Designing a nanobody against a YceI-like protein

The target is a lipid/polyisoprenoid-binding YceI-like domain-containing protein: MTVRKLTLMAGIVSGMGLSLGHANPAAAQAYKVDTVHSATVFRVKHMNTSYTYGRFNDITGQFALDEKDAKNSHLDIVVKTESIDTANANRDKHLKGTDFFNAVQYPTISFKSKSVTKSGADTFKVHGDLTLHGVTNPLALTVTRTGAGKDMKGKPVAGFETEFAIKRSDYKMNKMLEGIGDDVKIIVSVEGGQ

The starting nanobody, numbered sequentially along its chain: QLQLQESGPGLVKPSETLSLTCTVSGGSVSGIFVKWGWIRQPPGKGLEWIGDIFDNGSTNYNPSLENRVTISVDTSKNQFSLKLSSVTAADTAVYYCARTEFSGRLEPLKEVRGQGTLVTVSS

Structure prediction before any mutation:
Amino acid sequence: MTVRKLTLMAGIVSGMGLSLGHANPAAAQAYKVDTVHSATVFRVKHMNTSYTYGRFNDITGQFALDEKDAKNSHLDIVVKTESIDTANANRDKHLKGTDFFNAVQYPTISFKSKSVTKSGADTFKVHGDLTLHGVTNPLALTVTRTGAGKDMKGKPVAGFETEFAIKRSDYKMNKMLEGIGDDVKIIVSVEGGQ
Amino acid sequence: QLQLQESGPGLVKPSETLSLTCTVSGGSVSGIFVKWGWIRQPPGKGLEWIGDIFDNGSTNYNPSLENRVTISVDTSKNQFSLKLSSVTAADTAVYYCARTEFSGRLEPLKEVRGQGTLVTVSS
């Protein structure tokens, strides 16, 4: 008689606890990148003397940063190569040509995440692939959630930022290496909405 | 004063390799913001870019020709060269070598071009 009552109580507690923990593993809705409120900025050393800054004006894609279960997170970011802007139209034309980005043949730069882990209260470690100049290489990023809120219509907005470096020679962008540095620092700031 | 001079055979048989050399004088083939190119003008047609090379050997080729084109540089001889394989009558043209200089801001400056050499593809 007593054993039947203990078995029922144990079964009820186990069943209730498990179902609450995994109710919706795909519930994190993606944010769509807001091109107007997002930025991709880069810098490269000129003549081993100073840094030249530029940006790509057309950044799109989607992301989700799941604070409760980081493995449900993803980043899928696309930049149009022809949107490069160094505040010099003749330089930008050269950068879009065959010596550098070759925007006709390689119209996009993209990052696609493969795995995401939480590394701090507002930070995530993101492993994925960067495709640039037709070359795909693995890239590990530290991504910082920069904020969350609502837009003027009450819809969710969220932001993140990441800073990383590449060697442009790893992407077969090898021209003029003695005058234009190989190391490129990149900052991506994203705002997105639902 | 910088000068470029094309040299090589003026007559090439179909299916053979067209080979030209550009000799640079009054300046160096080596340079950070300089590239060396080959262009051609078929009879009665506009200029066609073939490809270019930097002094470190890095090349760009016209996609329509890239499987037949090799451009190389010899910094010790102050020369660069063109090889175009498997030629046909359509490859008959005046061939020019050229120097393109860029400013430190990567803006294109004045092109310097050789006088050109006629190459006829004929049996």

All structures and binding changes described here are computed predictions, not experimental observations.

What does methionine in place of the binder's Phe102 do to binding?

Prediction: Binding becomes much weaker. In the starting design, this CDR3 ring rests against target His94 and Met176, and with methionine the binder has no reliable placement. A flexible chain may be a poor substitute for a flat aromatic face. The starting design remains the reference, the best design so far, from which each candidate is made and against which it is judged.

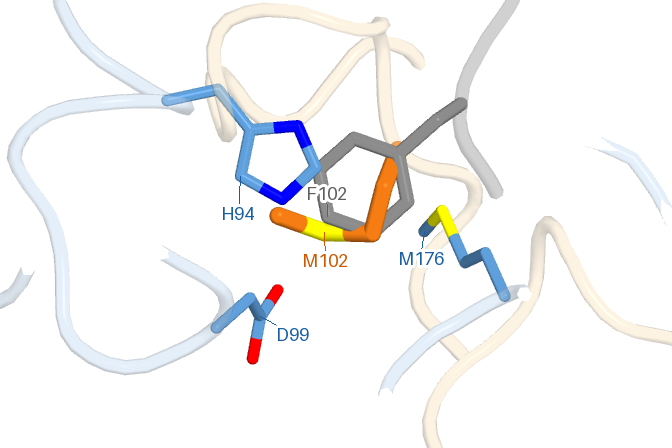
Methionine (new, orange) in place of Phe102 (old, gray), laid onto the earlier pose beside target His94, Asp99 and Met176 (blue). Each close-up shows one of several predicted models, with close polar atoms joined by dashes; the text follows the consensus of the predictions, so the two can differ.

Would histidine in place of the binder's Ile32 disrupt binding?

Prediction: Yes, binding is weakened, and the reference stands. Ile32 in CDR1 lies against target Glu178, whereas the candidate's position on the target is uncertain. An aliphatic group may suit the carbon stem of that glutamate better than a polar ring does.

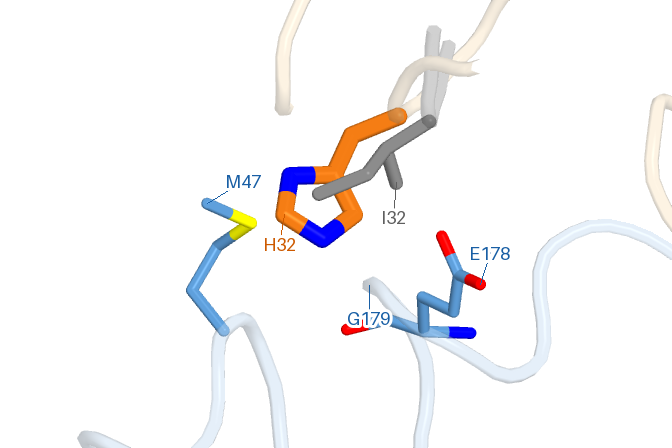
Histidine in place of Ile32, with target Met47, Glu178 and Gly179.

Before we order a binder with tryptophan in place of Thr59 and phenylalanine in place of Leu106, should we expect binding to suffer?

Prediction: Yes, badly, so neither is kept. Thr59 only grazes target Lys175, but Leu106 nestles among target Arg91, His94, Phe100, Met176 and Ile180, with a backbone hydrogen bond to His94. No dependable complex emerges for the candidate. Phenylalanine may overfill that pocket, though the two replacements cannot be separated.

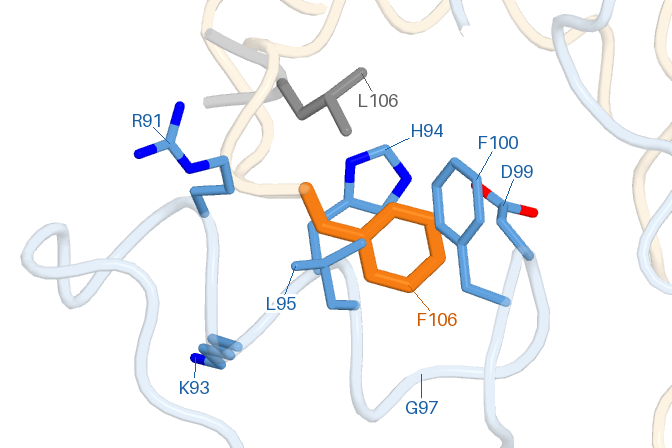
Phenylalanine in place of Leu106, laid onto the earlier pose near target Arg91, His94, Leu95 and Phe100.

Does a binder with tyrosine in place of Phe54 and phenylalanine in place of Arg105 bind better?

Prediction: No, binding is reduced, and both are dropped. Phe54 in CDR2 sits against target Asp99, Lys175 and Met176, while Arg105 just brushes target Asn88 and Arg91. The candidate adds a hydroxyl and removes a positive charge, but its placement is too uncertain to show which matters.

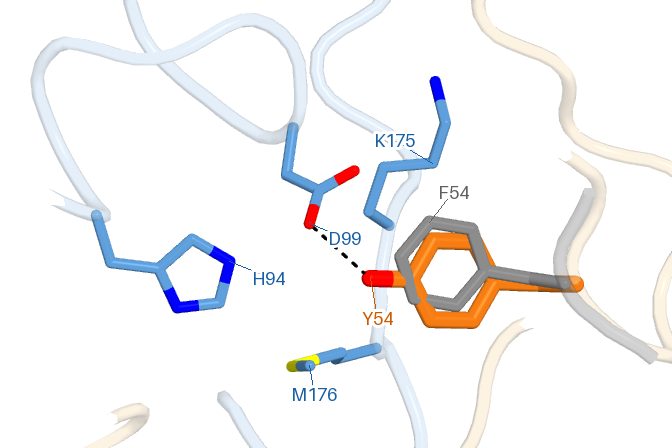
Tyrosine in place of Phe54, with target His94, Asp99, Lys175 and Met176.

If we put tyrosine in place of the binder's Asn60, do we lose affinity?

Prediction: Yes, affinity falls sharply, so Asn60 stays. Its small amide touches target Thr98 and hydrogen bonds to target Asp99 and Lys175. The candidate finds no convincing fit, plausibly because a bulky ring cannot reproduce those close polar links.

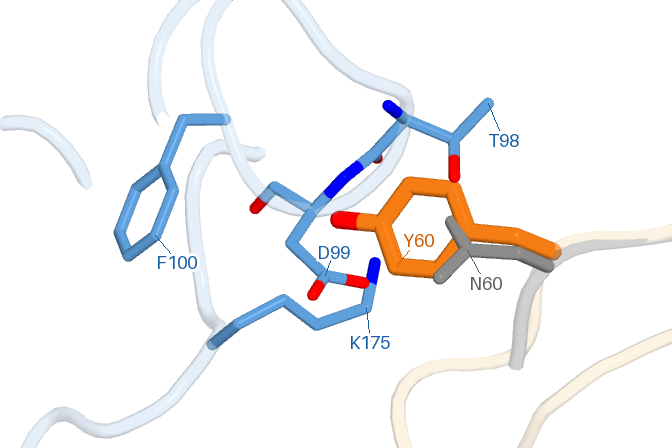
Tyrosine in place of Asn60, laid onto the earlier pose near target Thr98, Asp99 and Lys175.

What follows from tyrosine in place of the binder's Phe54 on its own?

Prediction: Binding becomes weaker, and the reference is unchanged. Phenylalanine's contacts with target Asp99, Lys175 and Met176 give way to an uncertain arrangement. Burying a hydroxyl is costly unless it finds a partner, which it may fail to do in this sequence.

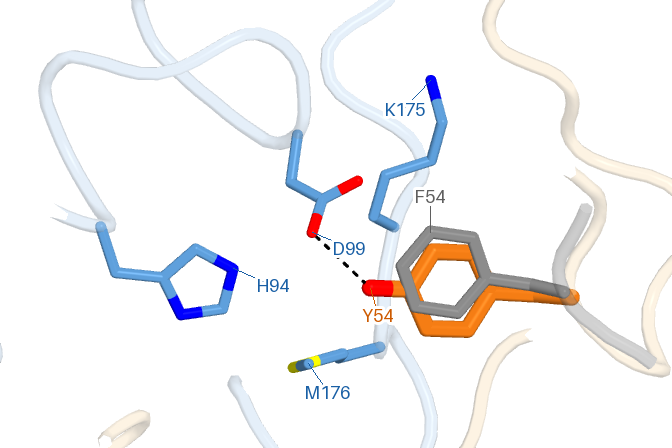
Tyrosine in place of Phe54, beside target Asp99, Lys175 and Met176.

Would leucine in place of Phe54 and phenylalanine in place of Leu106 disrupt the binder's hold?

Prediction: Yes, severely, and neither is adopted. The swap removes the ring beside target Asp99 and Met176 and enlarges the side chain facing target His94 and Phe100, leaving no trustworthy complex. Both positions remain hydrophobic, so shape seems to matter at one or both.

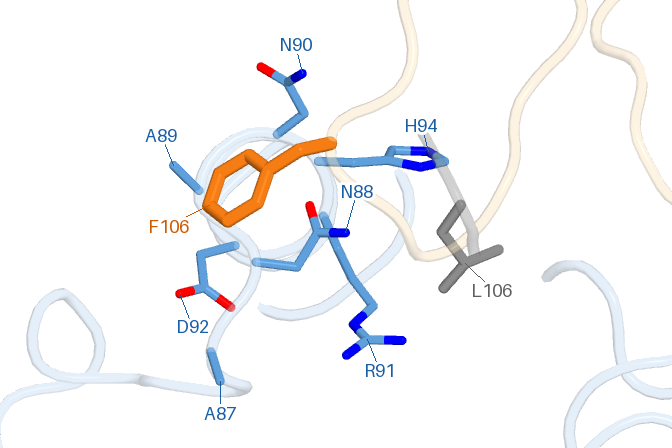
Phenylalanine in place of Leu106, laid onto the earlier pose near target Asn88, Asn90, Arg91 and His94.

Before we commit to glutamate in place of the binder's Gly104, does it hurt binding?

Prediction: No, it helps, and this candidate becomes the reference. Glycine and glutamate make the same backbone hydrogen bond to target His46, so the contacts do not explain the gain. One possibility is that replacing the flexible glycine steadies CDR3.

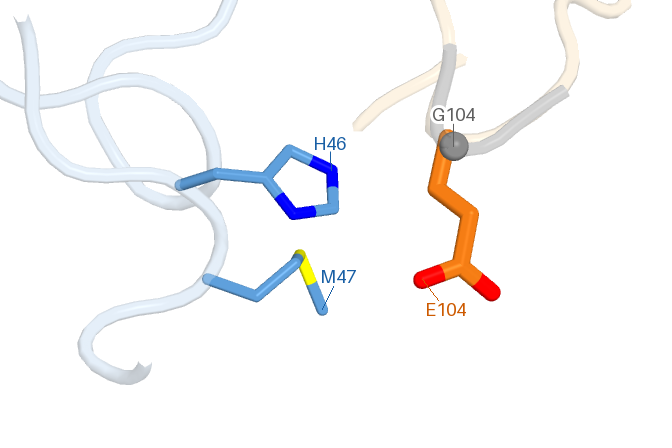
Glutamate in place of Gly104, with target His46 and Met47.

Does the binder improve with tyrosine in place of Phe54 and asparagine in place of Arg105?

Prediction: Yes, binding is enhanced, and both join Glu104 in the reference. Tyr54 keeps the ring's contacts with target Asp99, Lys175 and Met176 and adds a hydrogen bond to Asp99. Asn105 skims target His46 and Arg91, where arginine skimmed only Arg91. Elsewhere, binder Ile32 reaches target Met176 and binder Leu106 reaches target Leu95. Since tyrosine alone was unfavorable earlier, its value seems to depend on Glu104, Asn105 or both.

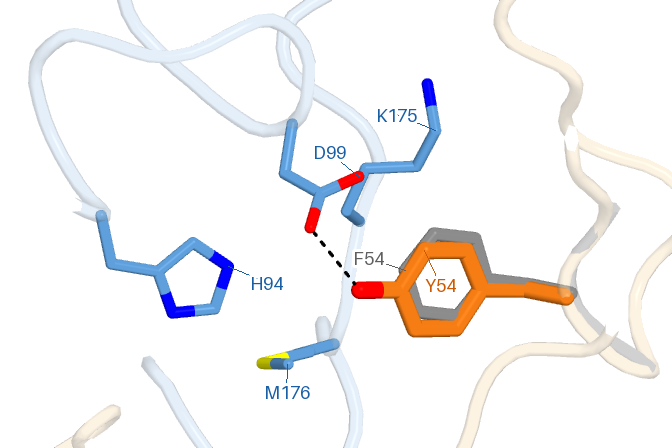
Tyrosine in place of Phe54, among target His94, Asp99, Lys175 and Met176.

If the binder has tyrosine in place of Asp55 and leucine in place of Ser58, do we lose affinity?

Prediction: No, we gain it, and both are carried forward. Asp55 had no lasting contact, whereas Tyr55 hydrogen bonds to target Glu178. Leu58 gives up serine's hydrogen bond to target Lys175 but lies against both that lysine and target Asn174. The recently gained contacts of binder Ile32 and Leu106 disappear. The new polar link, the broader packing or both could account for the improvement.

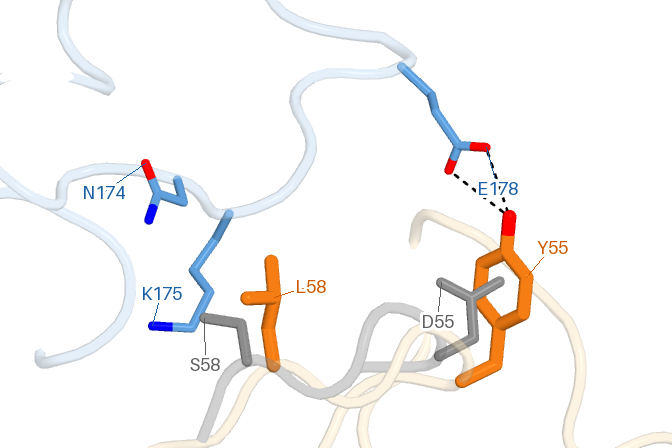
Tyrosine in place of Asp55 and leucine in place of Ser58, with target Asn174, Lys175 and Glu178.

How does proline in place of the binder's Asn105 affect binding?

Prediction: Binding becomes much weaker, so Asn105 stays. In the current reference it hydrogen bonds to target Arg91, while proline makes a backbone hydrogen bond to target Asn88 instead. Binder Phe33 and Glu107 gain contacts, but Glu104 loses its backbone bond to target His46, and binder Lys35 and Trp49 lose their packing against target Asp99 and Thr98, respectively. Proline's rigid ring probably reshapes the loop and shifts the interface.

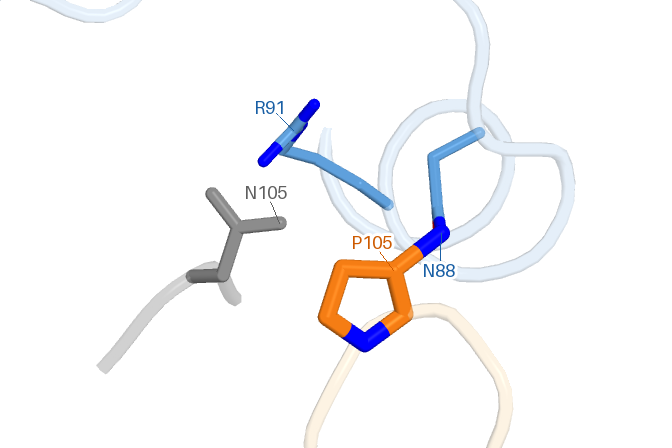
Proline in place of Asn105, with the old binder laid onto the new pose near target Asn88 and Arg91.

Would serine in place of the binder's Leu58, together with glycine in place of Glu104, disrupt binding?

Prediction: Yes, greatly, and the reference holds. Ser58 recovers its hydrogen bond to target Lys175 but loses target Asn174. Gly104 keeps the backbone bond to target His46 without the packing that glutamate now provides there. Binder Asn105 also loses its bond to target Arg91, and binder Lys35 its packing against target Asp99. The smaller side chains may simply cover too little surface.

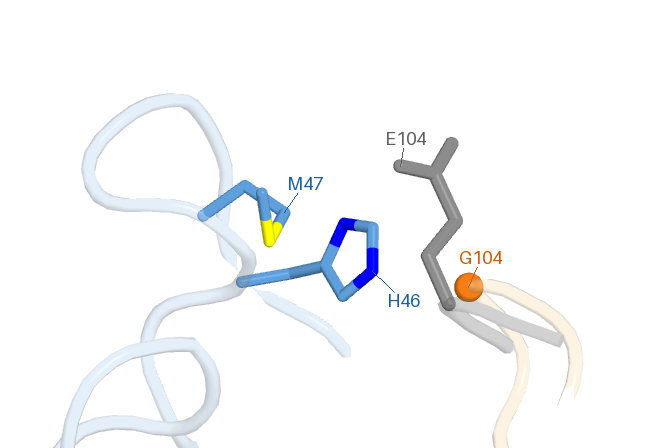
Glycine in place of Glu104, with target His46 and Met47.

Before we order phenylalanine in place of the binder's Tyr54, does it harm binding?

Prediction: Yes, binding suffers heavily, so Tyr54 is retained. The replacement removes only the hydroxyl that bonds to target Asp99, yet the binder can no longer be placed with confidence. This isolates the hydroxyl's value in the present reference, even though it was a liability in the starting design.

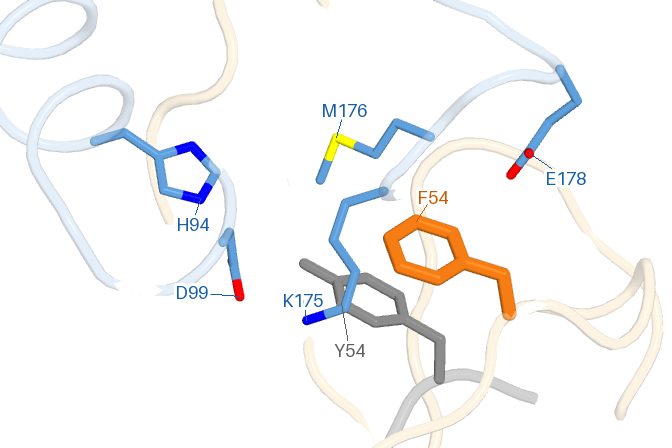
Phenylalanine in place of Tyr54, with target Asp99, Lys175, Met176 and Glu178.

Does a binder with serine in place of Leu58 and glutamine in place of Glu101 bind more strongly?

Prediction: No, binding is greatly reduced, and neither is kept. Ser58 again trades contact with target Asn174 for a hydrogen bond to target Lys175, and position 101 has no steady contact either way. Binder Trp49 loses touch with target Thr98, and binder Asn105 loses its bond to target Arg91. Two setbacks sharing Ser58 suggest that leucine matters, although neither isolates it.

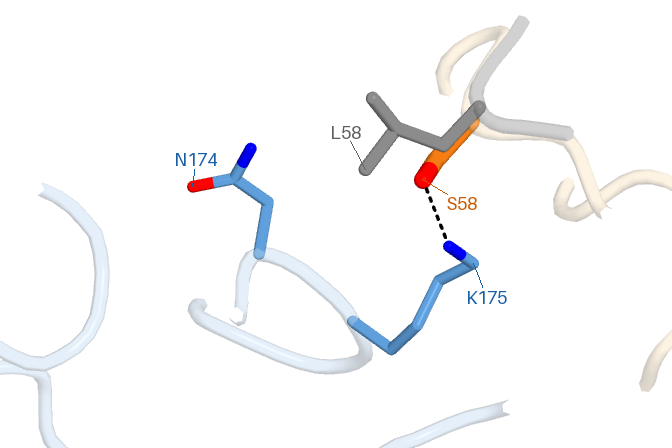
Serine in place of Leu58, with target Asn174 and Lys175.

If the binder takes threonine in place of Asn60 and methionine in place of Phe102, do we lose affinity?

Prediction: Yes, affinity drops steeply, and the reference stays. The amide bridging target Asp99 and Lys175 is gone, as is the ring against target His94 and Met176, and the candidate has no clear bound position. Methionine was already damaging alone, so threonine's own effect is unknown.

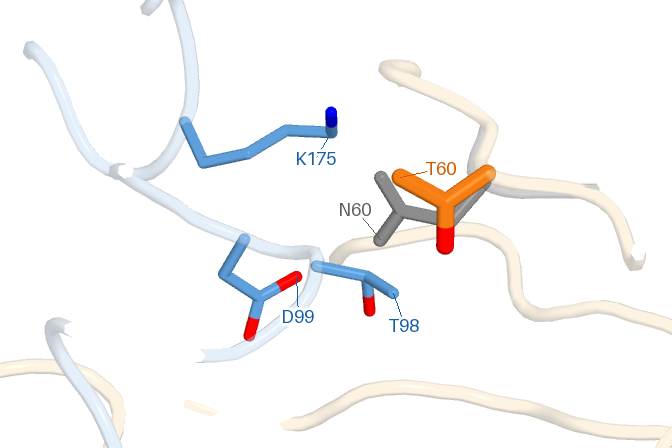
Threonine in place of Asn60, laid onto the earlier pose near target Thr98, Asp99 and Lys175.

What consequence does tryptophan in place of the binder's Lys35 have?

Prediction: Binding becomes much weaker, so Lys35 remains. This CDR1 lysine touches target Asp99 and forms a salt bridge with it. A large neutral ring cannot pair with that charge and may crowd its neighbors, which could explain why no reliable complex appears.

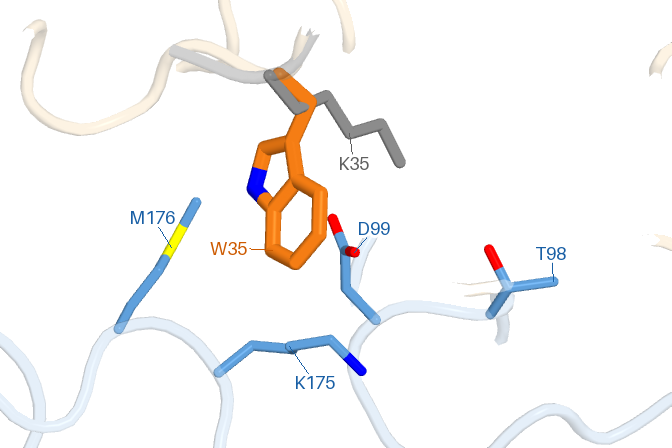
Tryptophan in place of Lys35, laid onto the earlier pose near target Thr98, Asp99 and Met176.

Would arginine in place of the binder's Asp52, along with tyrosine in place of Asn60, disrupt binding?

Prediction: Yes, severely, and both are discarded. Asp52 sits close to the like charge of target Asp99, so a positive residue looks attractive. However, the candidate also removes the amide that bonds to target Asp99 and Lys175, and its placement is unresolved. Tyr60 alone was very unfavorable, so we learn little about arginine.

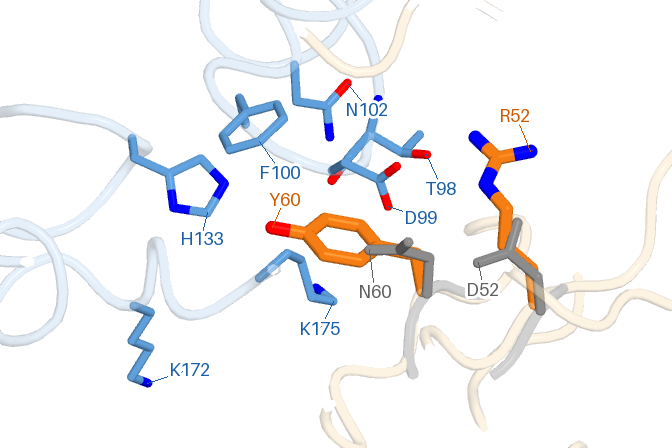
Arginine in place of Asp52 and tyrosine in place of Asn60, laid onto the earlier pose near target Thr98, Asp99 and Lys175.

Before we order aspartate in place of the binder's Glu104, does it hurt binding?

Prediction: No, it helps, and the candidate becomes the reference. Asp104 keeps the backbone bond and packing with target His46 and also touches target Met47. Binder Leu106 regains target Leu95, while binder Trp49 leaves target Thr98, and binder Lys35 loses packing against target Asp99 but keeps the salt bridge. With the charge unchanged, the shorter side chain may simply fit more snugly.

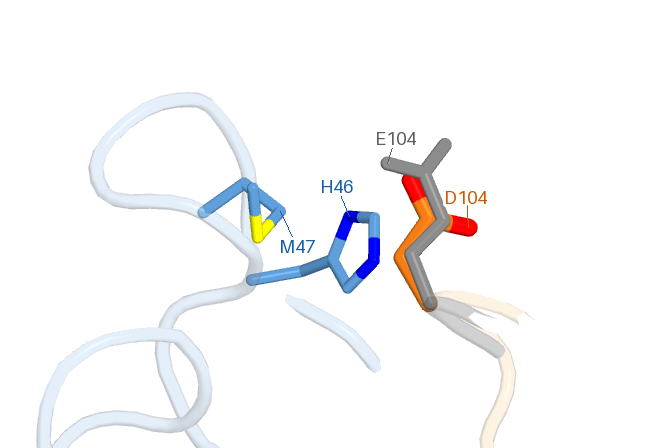
Aspartate in place of Glu104, with target His46 and Met47.

This candidate is the best overall, carrying Tyr54, Tyr55, Leu58, Asp104 and Asn105. Its interface is confidently modelled, and it is predicted to bind far better than the starting design.

Its sequence is: QLQLQESGPGLVKPSETLSLTCTVSGGSVSGIFVKWGWIRQPPGKGLEWIGDIYYNGLTNYNPSLENRVTISVDTSKNQFSLKLSSVTAADTAVYYCARTEFSDNLEPLKEVRGQGTLVTVSS

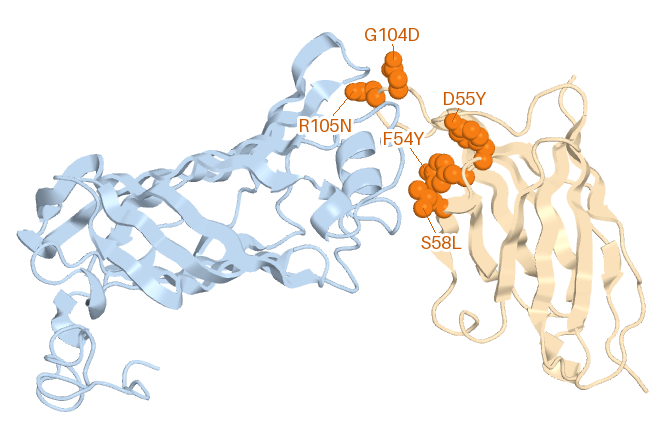
The whole final complex, with the target pale blue, the binder pale orange and the side chains that differ from the start as orange spheres.

What does this target want from a binder? The predictions favor a closely fitted hydrophobic center in CDR3, with aromatic Phe102 against target His94 and Met176 and branched Leu106 in the pocket that includes target Phe100 and Ile180. Around target Asp99 they favor polar partners on the binder: positive Lys35, the small amide of Asn60 and the hydroxyl of Tyr54, the last only in designs already altered at positions 104 and 105.

Around that center, the favored binder has aliphatic Ile32 and hydrogen-bonding Tyr55 at target Glu178, Leu58 against target Asn174 and Lys175, short acidic Asp104 beside target His46 and Met47, and Asn105 bonded to target Arg91. The gains involving Tyr55, Leu58 and Asn105 come from paired replacements, so their individual shares are uncertain. The predictions argue against large aromatic rings at binder positions 35 and 60, histidine at 32, methionine at 102, glycine at 104 and proline at 105, and, less certainly, against phenylalanine at 106 and a return to serine at 58.